# Mutations in a nanobody designed against MacB

The target is the bacterial macrolide export ATP-binding/permease protein MacB.

Target sequence: MIQLRGIHKSYWMGTNRLHVLRGIDLDIAPGEFVAIMGASGSGKSTLMNVLGLLDNYDEGEYRFDGELYRDLSETRSARIRSERIGFVFQSFHLIPFKTALSNVALPLYYRKVPRRERLGLAAEYLARVGLADRATHLPRELSGGQQQRVAIARALISRPRILLADEPTGALDSQTSREIMAVLQDVQSEGVAVVIVTHEHAIASMTDRVIHLVDGEIASDRRQQRRPALDVPVPGLESTPSRIAAAS

Starting nanobody, numbered sequentially along the chain: QVQLVETGGGLVQAGGSLRLSCAASGRTSSIAIMAWFRQAPGTEREFVALIDRGGNAVYADSVKGRFVISRDNDKNMAYLQMNSLKSEDTAIYYCGAFVNPKGGRGFSSGPHVYWGQGTQVTVSS

Here is the predicted structure of the unmutated complex.
């Protein structure tokens, strides 16, 4: 799916070069769940921006499903972002005067999906994140976790190949953070590749692969057995007081 | 595990009115939104209206001002009052029920919307 080869990125401050990415080689397969970690200044945010086509790169090759992304016009970059890439941010980026339903529908408006289809699809995606009963609420009427679920539904409604999440739990308490990570684990299980940027080891342990960036280079890239985001009762301790099966 | 049955379809003159009903059964406590969609021959199914448990409704532009959706949570019923009907309103009307997944389990992998069998509405000139 994604192939980076020798990716370099610098910023110039007059004649001074700030060389942020220093030869990144990285492969992301379809449906992977990856955490990118690193200290402030490691280049993790810059790498995320390059992956998301929010910033260009100076050297190397970025291929997405074999297609080389080099010297893209803003028009083409915007089209690729709208069709292939979902974004989730620490601060949610919801439009405060629009309902949850309208926020989730927004990407379909920019893709020129007919109005008659947009609200039905938005309601479906809100139901998928467990917020159908909040469809008519404004962001200020939602908890931080509920706002992030709206943001996730918005990111998924265009059916992206990859979801890029920048510190998706950074503004949330620990229990809510686990709930959001459970949502992201399930999104990945539905076949969407998920890449998060985080500085929290507990969050990174909930993914299948952890990449450490140090000074613009990949210092390690290790696969792991993810920890379930929500505590699952130990086998034999999971109890259901009711023994009556629910009606179909 | 939610069953929906629509009633009230039929033939009506242009400018007339018709009221559709949708009865939900099964695990009705899980229903967050009840909705109406419609499909005319040769077209895709399109959104008509939805209503949440609190009675807040959203309408497609094509029906706003002419159709009114309502809901009786105690009887597990939704209704669509259709006024000032036009030939363009001819379609099969489907009731839909949108359910939340189990608690904070994350993204839904099970059924999150259930549909009725539909009821035909035909508007004659």
């Amino acid at each position: 799916m994604i192939q980076l080869r020798g990716i370099h990125k610098s910023y110039w401050m007059g004649t001074n070069r700030l060389h942020v990415l220093r030869g990144i080689d990285l492969d992301i397969a379809p449906g992977e769940f990856v955490a990118i970690m690193g200290a402030s200044g490691s280049g993790k945010s810059t790498l995320m921006n390059v992956l998301g086509l929010l910033d260009n790169y100076d050297e190397g090759e970025y291929r997405f499903d074999g297609e080389l992304y080099r010297d893209l016009s803003e028009t083409r970059s915007a089209r690729i972002r709208s069709e292939r890439i979902g974004f989730v941010f620490q601060s949610f980026h919801l439009i405060p005067f629009k309902t949850a339903l309208s926020n989730v529908a927004l990407p379909l408006y920019y893709r020129k999906v007919p109005r008659r289809e947009r609200l039905g699809l938005a309601a479906e995606y809100l139901a998928r994140v467990g917020l159908a009963d909040r469809a008519t609420h404004l962001p200020r009427e939602l908890s931080g976790g509920q706002q992030q679920r709206v943001a996730i539904a918005r990111a998924l409604i265009s059916r992206p190949r990859i979801l890029l999440a920048d510190e998706p739990t950074g503004a949330l308490d620990s229990q809510t953070s686990r709930e959001i990570m459970a949502v992201l684990q399930d999104v990945q299980s539905e076949g969407v590749a998920v890449v998060i940027v985080t500085h929290e080891h507990a969050i990174a342990s909930m993914t299948d692969r952890v990449i450490h960036l140090v000074d613009g280079e990949i210092a390690s890239d290790r696969r792991q057995q993810r920890r379930p985001a929500l505590d699952v009762p130990v086998p034999g301790l999971e109890s259901t007081p009711s023994r009556i099966a629910a009606a179909s | 595990q939610v069953q929906l049955v629509e009633t009230g379809g039929g033939l009506v003159q242009a400018g007339g009115s018709l009221r559709l009903s949708c009865a939900a059964s099964g695990r009705t406590s899980s229903i967050a939104i009840m909705a109406w969609f419609r499909q005319a021959p040769g077209t895709e199914r399109e959104f008509v209206a939805l209503i949440d448990r609190g009675g807040n409704a959203v309408y497609a532009d094509s029906v706003k001002g002419r159709f009114v959706i309502s809901r009786d949570n105690d009887k597990n019923m939704a209704y669509l009052q259709m006024n000032s009907l036009k030939s363009e309103d001819t379609a099969i009307y489907y009731c839909g029920a949108f359910v939340n997944p189990k608690g904070g389990r994350g993204f839904s992998s099970g059924p999150h919307v259930y549909w009725g069998q539909g009821t035909q509405v035909t508007v004659s000139s």

None of these binders has been made or assayed, and all structures and outcomes are computed predictions.

## Trial 1: Ser109 to Tyr

Ser109 to Tyr appears inconsequential for predicted binding. In CDR3, the serine only grazes target Glu190, whereas the tyrosine packs against both Glu190 and Arg128. Framework Phe47 meanwhile loses contact with target Gly120, which may offset the added packing. The starting design remains the parent sequence.

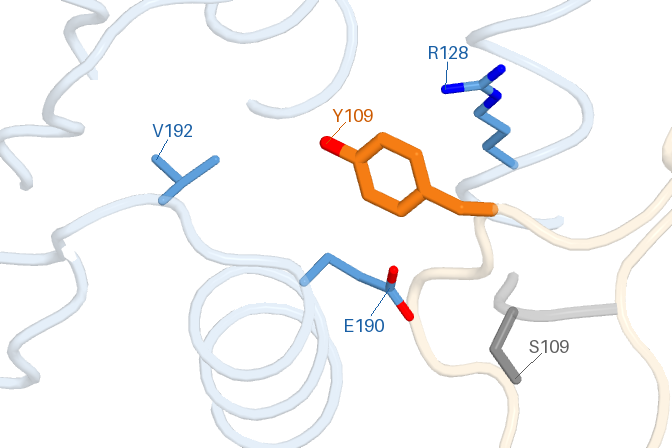
Ser109 to Tyr with target Arg128, Glu190 and Val192; close-ups show the old side chain in gray, the new in orange and target residues in blue. In every panel, a dashed line is a polar contact in that particular model; the text goes by what most predictions agree on, which may be fewer bonds.

## Trial 2: Asp52 to Gly

Relative to the parent sequence, Asp52 to Gly weakens the predicted interaction. This CDR2 aspartate hydrogen-bonds to Thr136 in a target loop, and the glycine variant cannot be placed reliably on MacB. Glycine removes the hydrogen-bond acceptor and adds backbone flexibility, either of which could be responsible. Asp52 is retained.

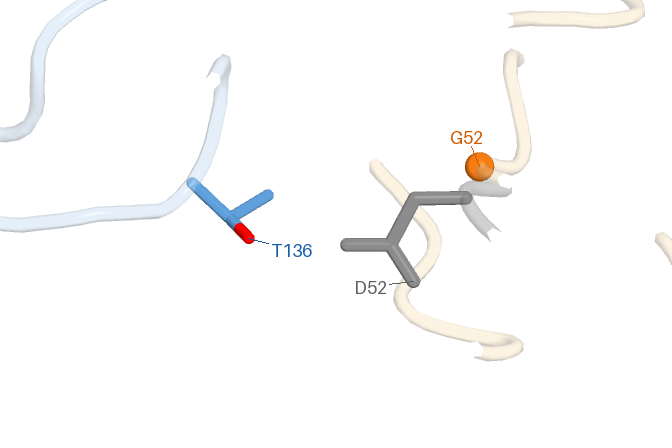
Asp52 to Gly with target Thr136.

## Trial 3: Ile33 to Val and Pro101 to Leu

With Ile33 to Val and Pro101 to Leu, modelled binding gets worse. In the parent sequence, CDR1 Ile33 rests on target Ala132, and CDR3 Pro101 on Gly130 of the same loop. The variant has no well-defined binding mode. Valine shortens one side chain and leucine removes a backbone constraint, but their effects cannot be separated. Both are discarded.

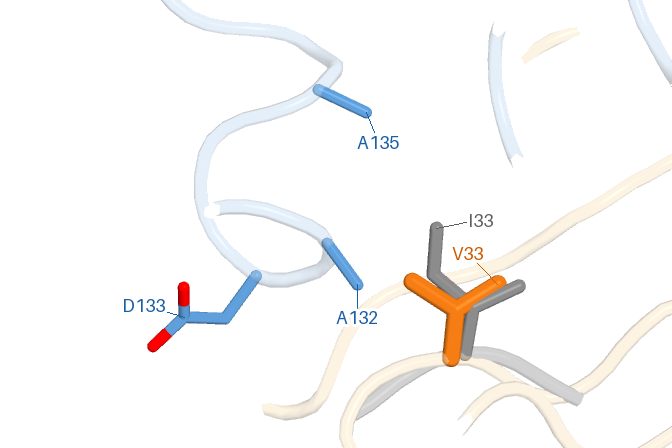
Ile33 to Val with target Ala132, Asp133 and Ala135.

## Trial 4: Gly26 to Asp and Gly106 to Pro

Predicted affinity following Gly26 to Asp and Gly106 to Pro is lower. CDR1 Gly26 has no consistent target contact, while CDR3 Gly106 brushes target Arg128, Arg149, Ala182, Val183 and Asp186. The variant's position on MacB is uncertain. Proline may restrict a loop lying close to these helical residues, although the aspartate could also contribute. Both glycines stay.

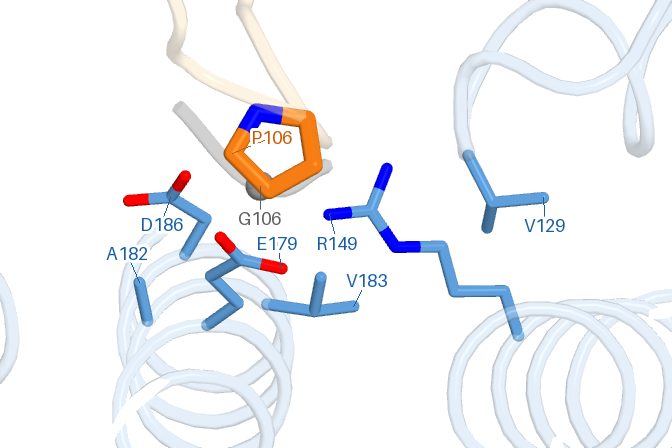
Gly106 to Pro with target Val129, Arg149, Glu179, Ala182, Val183 and Asp186.

## Trial 5: Phe107 to Leu and Ser109 to Arg

The variant combining Phe107 to Leu and Ser109 to Arg is predicted to be a greatly improved binder. CDR3 Phe107 spreads across target Arg128, Val129, Leu156, Asp186, Val187 and Glu190. Leucine concentrates on Val129, Val183, Asp186 and Val187, keeping the backbone hydrogen bond to Asp186. Arg109 replaces the serine's faint contact with Glu190 with no lasting contact of its own.

Elsewhere, binder Asn100 shifts its packing from target Gly130 to Asp133, and binder Arg105 reaches Leu230. Binder Phe47 and Phe98 lose target Gly120 and Ala127, respectively. A compact aliphatic side chain may suit the valine-rich patch, but neither mutation is tested alone. Both enter the parent sequence.

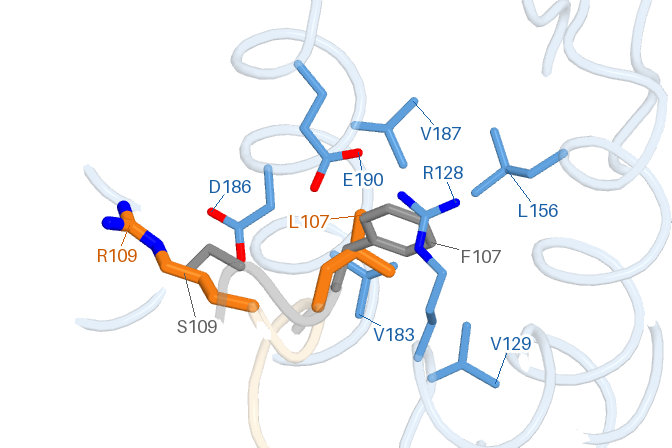
Phe107 to Leu and Ser109 to Arg with target Arg128, Val129, Leu156, Val183, Asp186, Val187 and Glu190.

## Trial 6: Ile33 to Leu

Ile33 to Leu appears beneficial to predicted binding. Isoleucine packs on target Ala132 alone, and leucine extends this contact to Ala135. Branching one carbon farther from the backbone probably lets it cover these small nonpolar residues more fully. In the framework, Phe47 gains packing on target Arg116, while Asp61 loses packing on Arg115. Leu33 is carried forward.

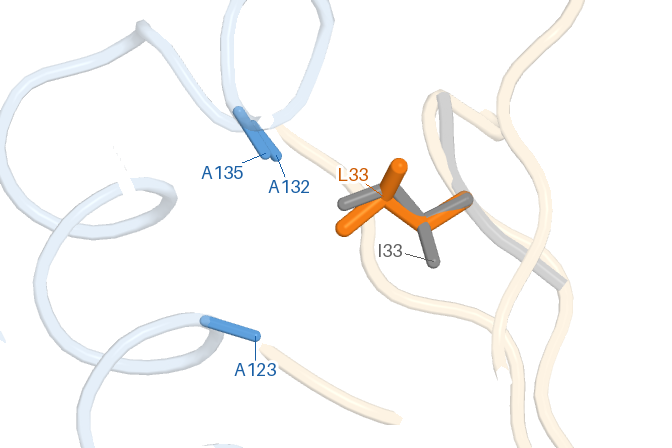
Ile33 to Leu with target Ala123, Ala132 and Ala135.

## Trial 7: Leu33 to Phe and Leu107 to Met

Compared with the parent sequence, Leu33 to Phe and Leu107 to Met make the computed interaction much weaker. Phe33 still meets target Ala132 and Ala135, and Met107 keeps the leucine's contacts while adding Arg128. Binder Gly106 gains a backbone hydrogen bond to target Arg149, and binder Arg109 a salt bridge to Asp186, although Phe47 loses its packing on target Arg116.

These contacts do not explain so large a decline. Aromatic bulk at 33 or greater flexibility at 107 could be costly. Both leucines are kept.

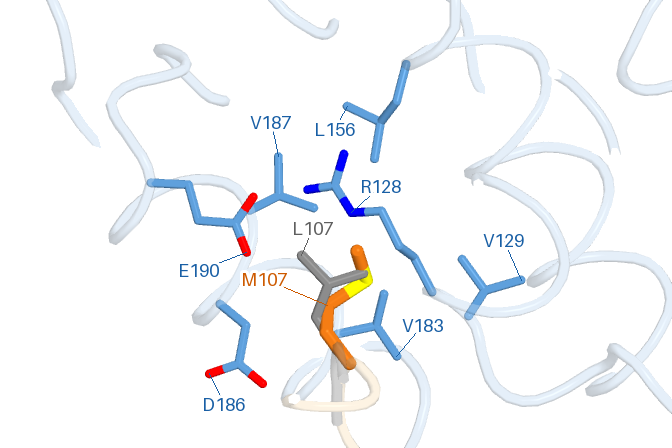
Leu107 to Met with target Arg128, Val129, Leu156, Val183, Asp186, Val187 and Glu190.

## Trial 8: Val58 to Ala

For Val58 to Ala, predicted binding gets worse. This CDR2 valine lightly touches target Leu101, Arg115, Leu119 and Thr136, whereas alanine grazes only the leucines. Binder Asp61 regains packing on target Arg115, but Phe47 loses its packing on Arg116 and Leu107 on Val129. The valine may fill space that helps seat the nanobody, and it is retained.

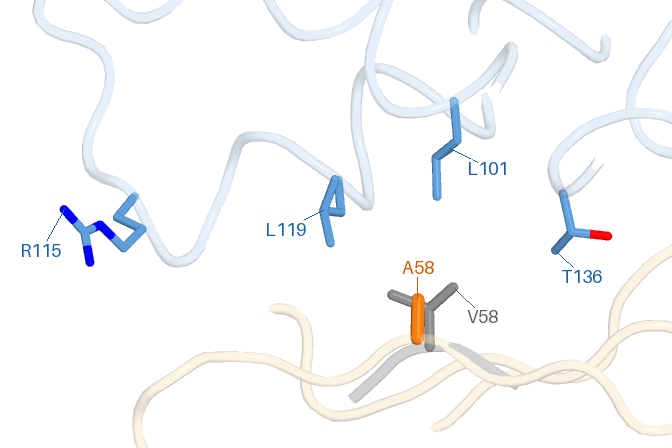
Val58 to Ala with target Leu101, Arg115, Leu119 and Thr136.

## Trial 9: Ser30 to Glu and Arg109 to Pro

Computed affinity after Ser30 to Glu and Arg109 to Pro turns out higher. Neither CDR1 position 30 nor CDR3 position 109 holds a steady target contact before or after, so contacts offer no explanation. Proline might stiffen CDR3, or the more negative net charge might help near the target's arginines. The pair is adopted without credit to either mutation.

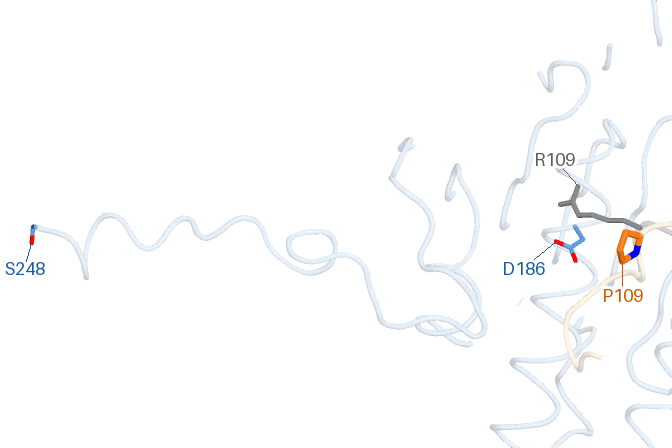
Arg109 to Pro with target Asp186 and Ser248.

## Trial 10: Arg105 to Trp

The Arg105 to Trp variant is predicted to be a roughly equivalent binder. The CDR3 arginine only skims target Arg149 and Leu230. Tryptophan packs against Arg178, Glu179 and Leu230, and its backbone hydrogen-bonds to Arg149. Binder Asn100 also gains a hydrogen bond to the backbone of target Gly130. Why these additions bring no clear benefit is not evident, and Arg105 stays.

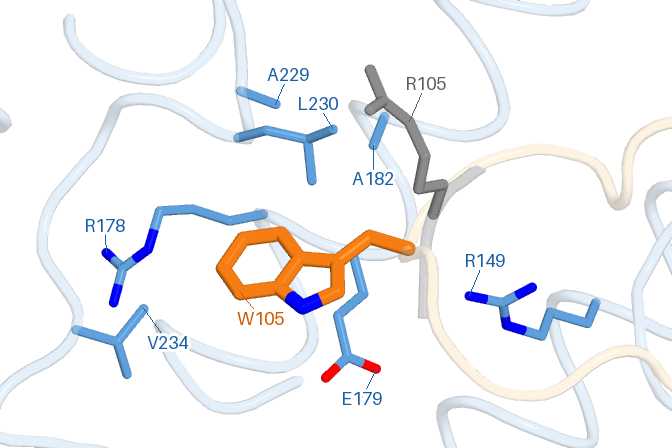
Arg105 to Trp with target Arg149, Arg178, Glu179, Ala182, Ala229, Leu230 and Val234.

## Trial 11: Leu33 to Tyr and Arg105 to His

Leu33 to Tyr together with Arg105 to His appears highly detrimental to predicted binding. The parent sequence has Leu33 on target Ala132 and Ala135, with Arg105 just touching Arg149 and Leu230, but no dependable complex emerges for the variant. Together with trial 7, this suggests that a ring fits poorly at 33, although both trials include a second mutation. Neither change is kept.

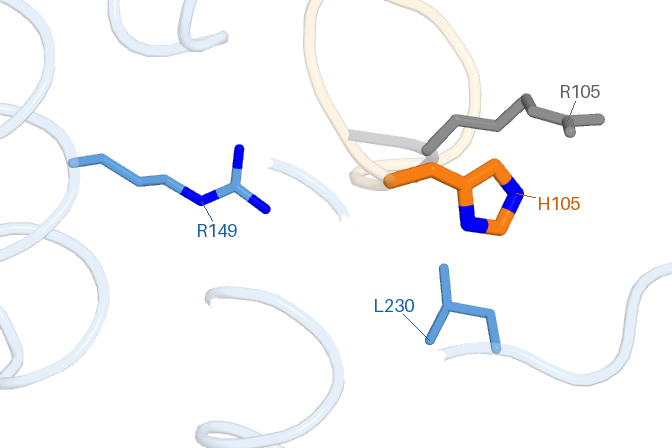
Arg105 to His with target Arg149 and Leu230.

## Trial 12: Val99 to Trp

Relative to the parent sequence, Val99 to Trp makes the modelled interaction weaker. Both side chains at this CDR3 position make only marginal contact with target Ala127 and Ala132. Neighboring Asn100, however, loses its hydrogen bond to the Ala132 backbone, suggesting that the bulky indole disturbs the binder's loop. Val99 is retained.

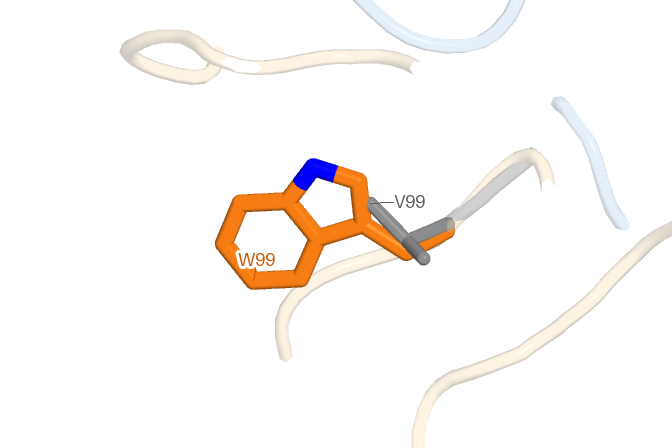
Val99 to Trp, with no target residue near enough to be drawn.

## Trial 13: Phe98 to Pro and Gly104 to Arg

With Phe98 to Pro and Gly104 to Arg, both in CDR3, predicted binding gets far worse. Phe98 lies against Ala123 and Glu124 of a target helix, and Gly104 grazes target Leu230. The variant's bound orientation is unresolved. Proline removes the aromatic surface and a backbone hydrogen-bond donor, while arginine adds bulk and charge. Either could be disruptive, and both are discarded.

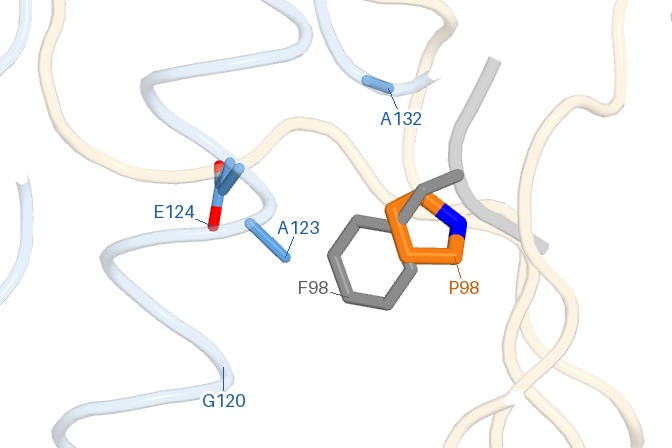
Phe98 to Pro, overlaid on the parent sequence's pose, with target Gly120, Ala123, Glu124 and Ala132.

## Trial 14: Pro101 to Ser

Predicted affinity following Pro101 to Ser is essentially unchanged. Although this CDR3 proline packs on target Gly130 in the starting design, it has no persistent contact in the current parent sequence, and serine makes none either. The ring seems dispensable in this background. The parent sequence keeps Pro101.

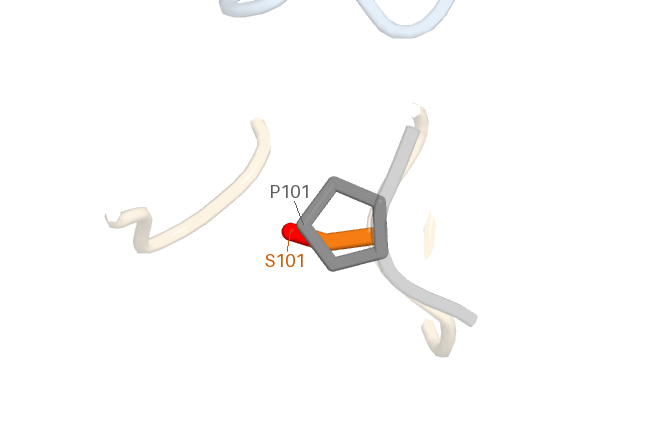
Pro101 to Ser, with no target residue within drawing range.

## Final design and target preferences

The best design comes from trial 9 and carries Ser30 to Glu, Ile33 to Leu, Phe107 to Leu and Ser109 to Pro. Its interface is confidently modelled, and it is predicted to bind far better than the starting design.

Final sequence: QVQLVETGGGLVQAGGSLRLSCAASGRTSEIALMAWFRQAPGTEREFVALIDRGGNAVYADSVKGRFVISRDNDKNMAYLQMNSLKSEDTAIYYCGAFVNPKGGRGLSPGPHVYWGQGTQVTVSS

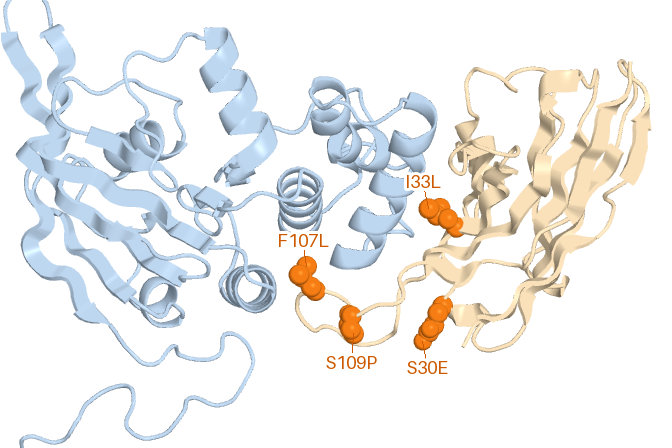
The final complex, with MacB in pale blue, the nanobody in pale orange and side chains differing from the start as orange spheres.

The predictions favor leucine at binder position 33, over target Ala132 and Ala135. The best design also has leucine at 107, against target Val129, Val183 and Val187, with a backbone hydrogen bond to Asp186. Polar binder residues accompany this packing: Asp52 hydrogen-bonds to target Thr136, Asn100 to Asp133 and the Ala132 backbone, and the Ser108 backbone to that of Arg128. Binder Phe98 covers target Ala123 and Glu124. In the framework, Phe47 packs on target Leu119 and makes a backbone hydrogen bond with Arg116, while Asp61 forms a salt bridge with Arg115.

Binder positions 101, 105 and 109 tolerate some variation, but added contacts at 105 and 109 do not by themselves improve predicted binding. The predictions disfavor glycine at 52, alanine at 58 and tryptophan at 99. On the weaker evidence of paired mutations, they also argue against aromatic rings at 33, methionine at 107 and proline at 98 or 106.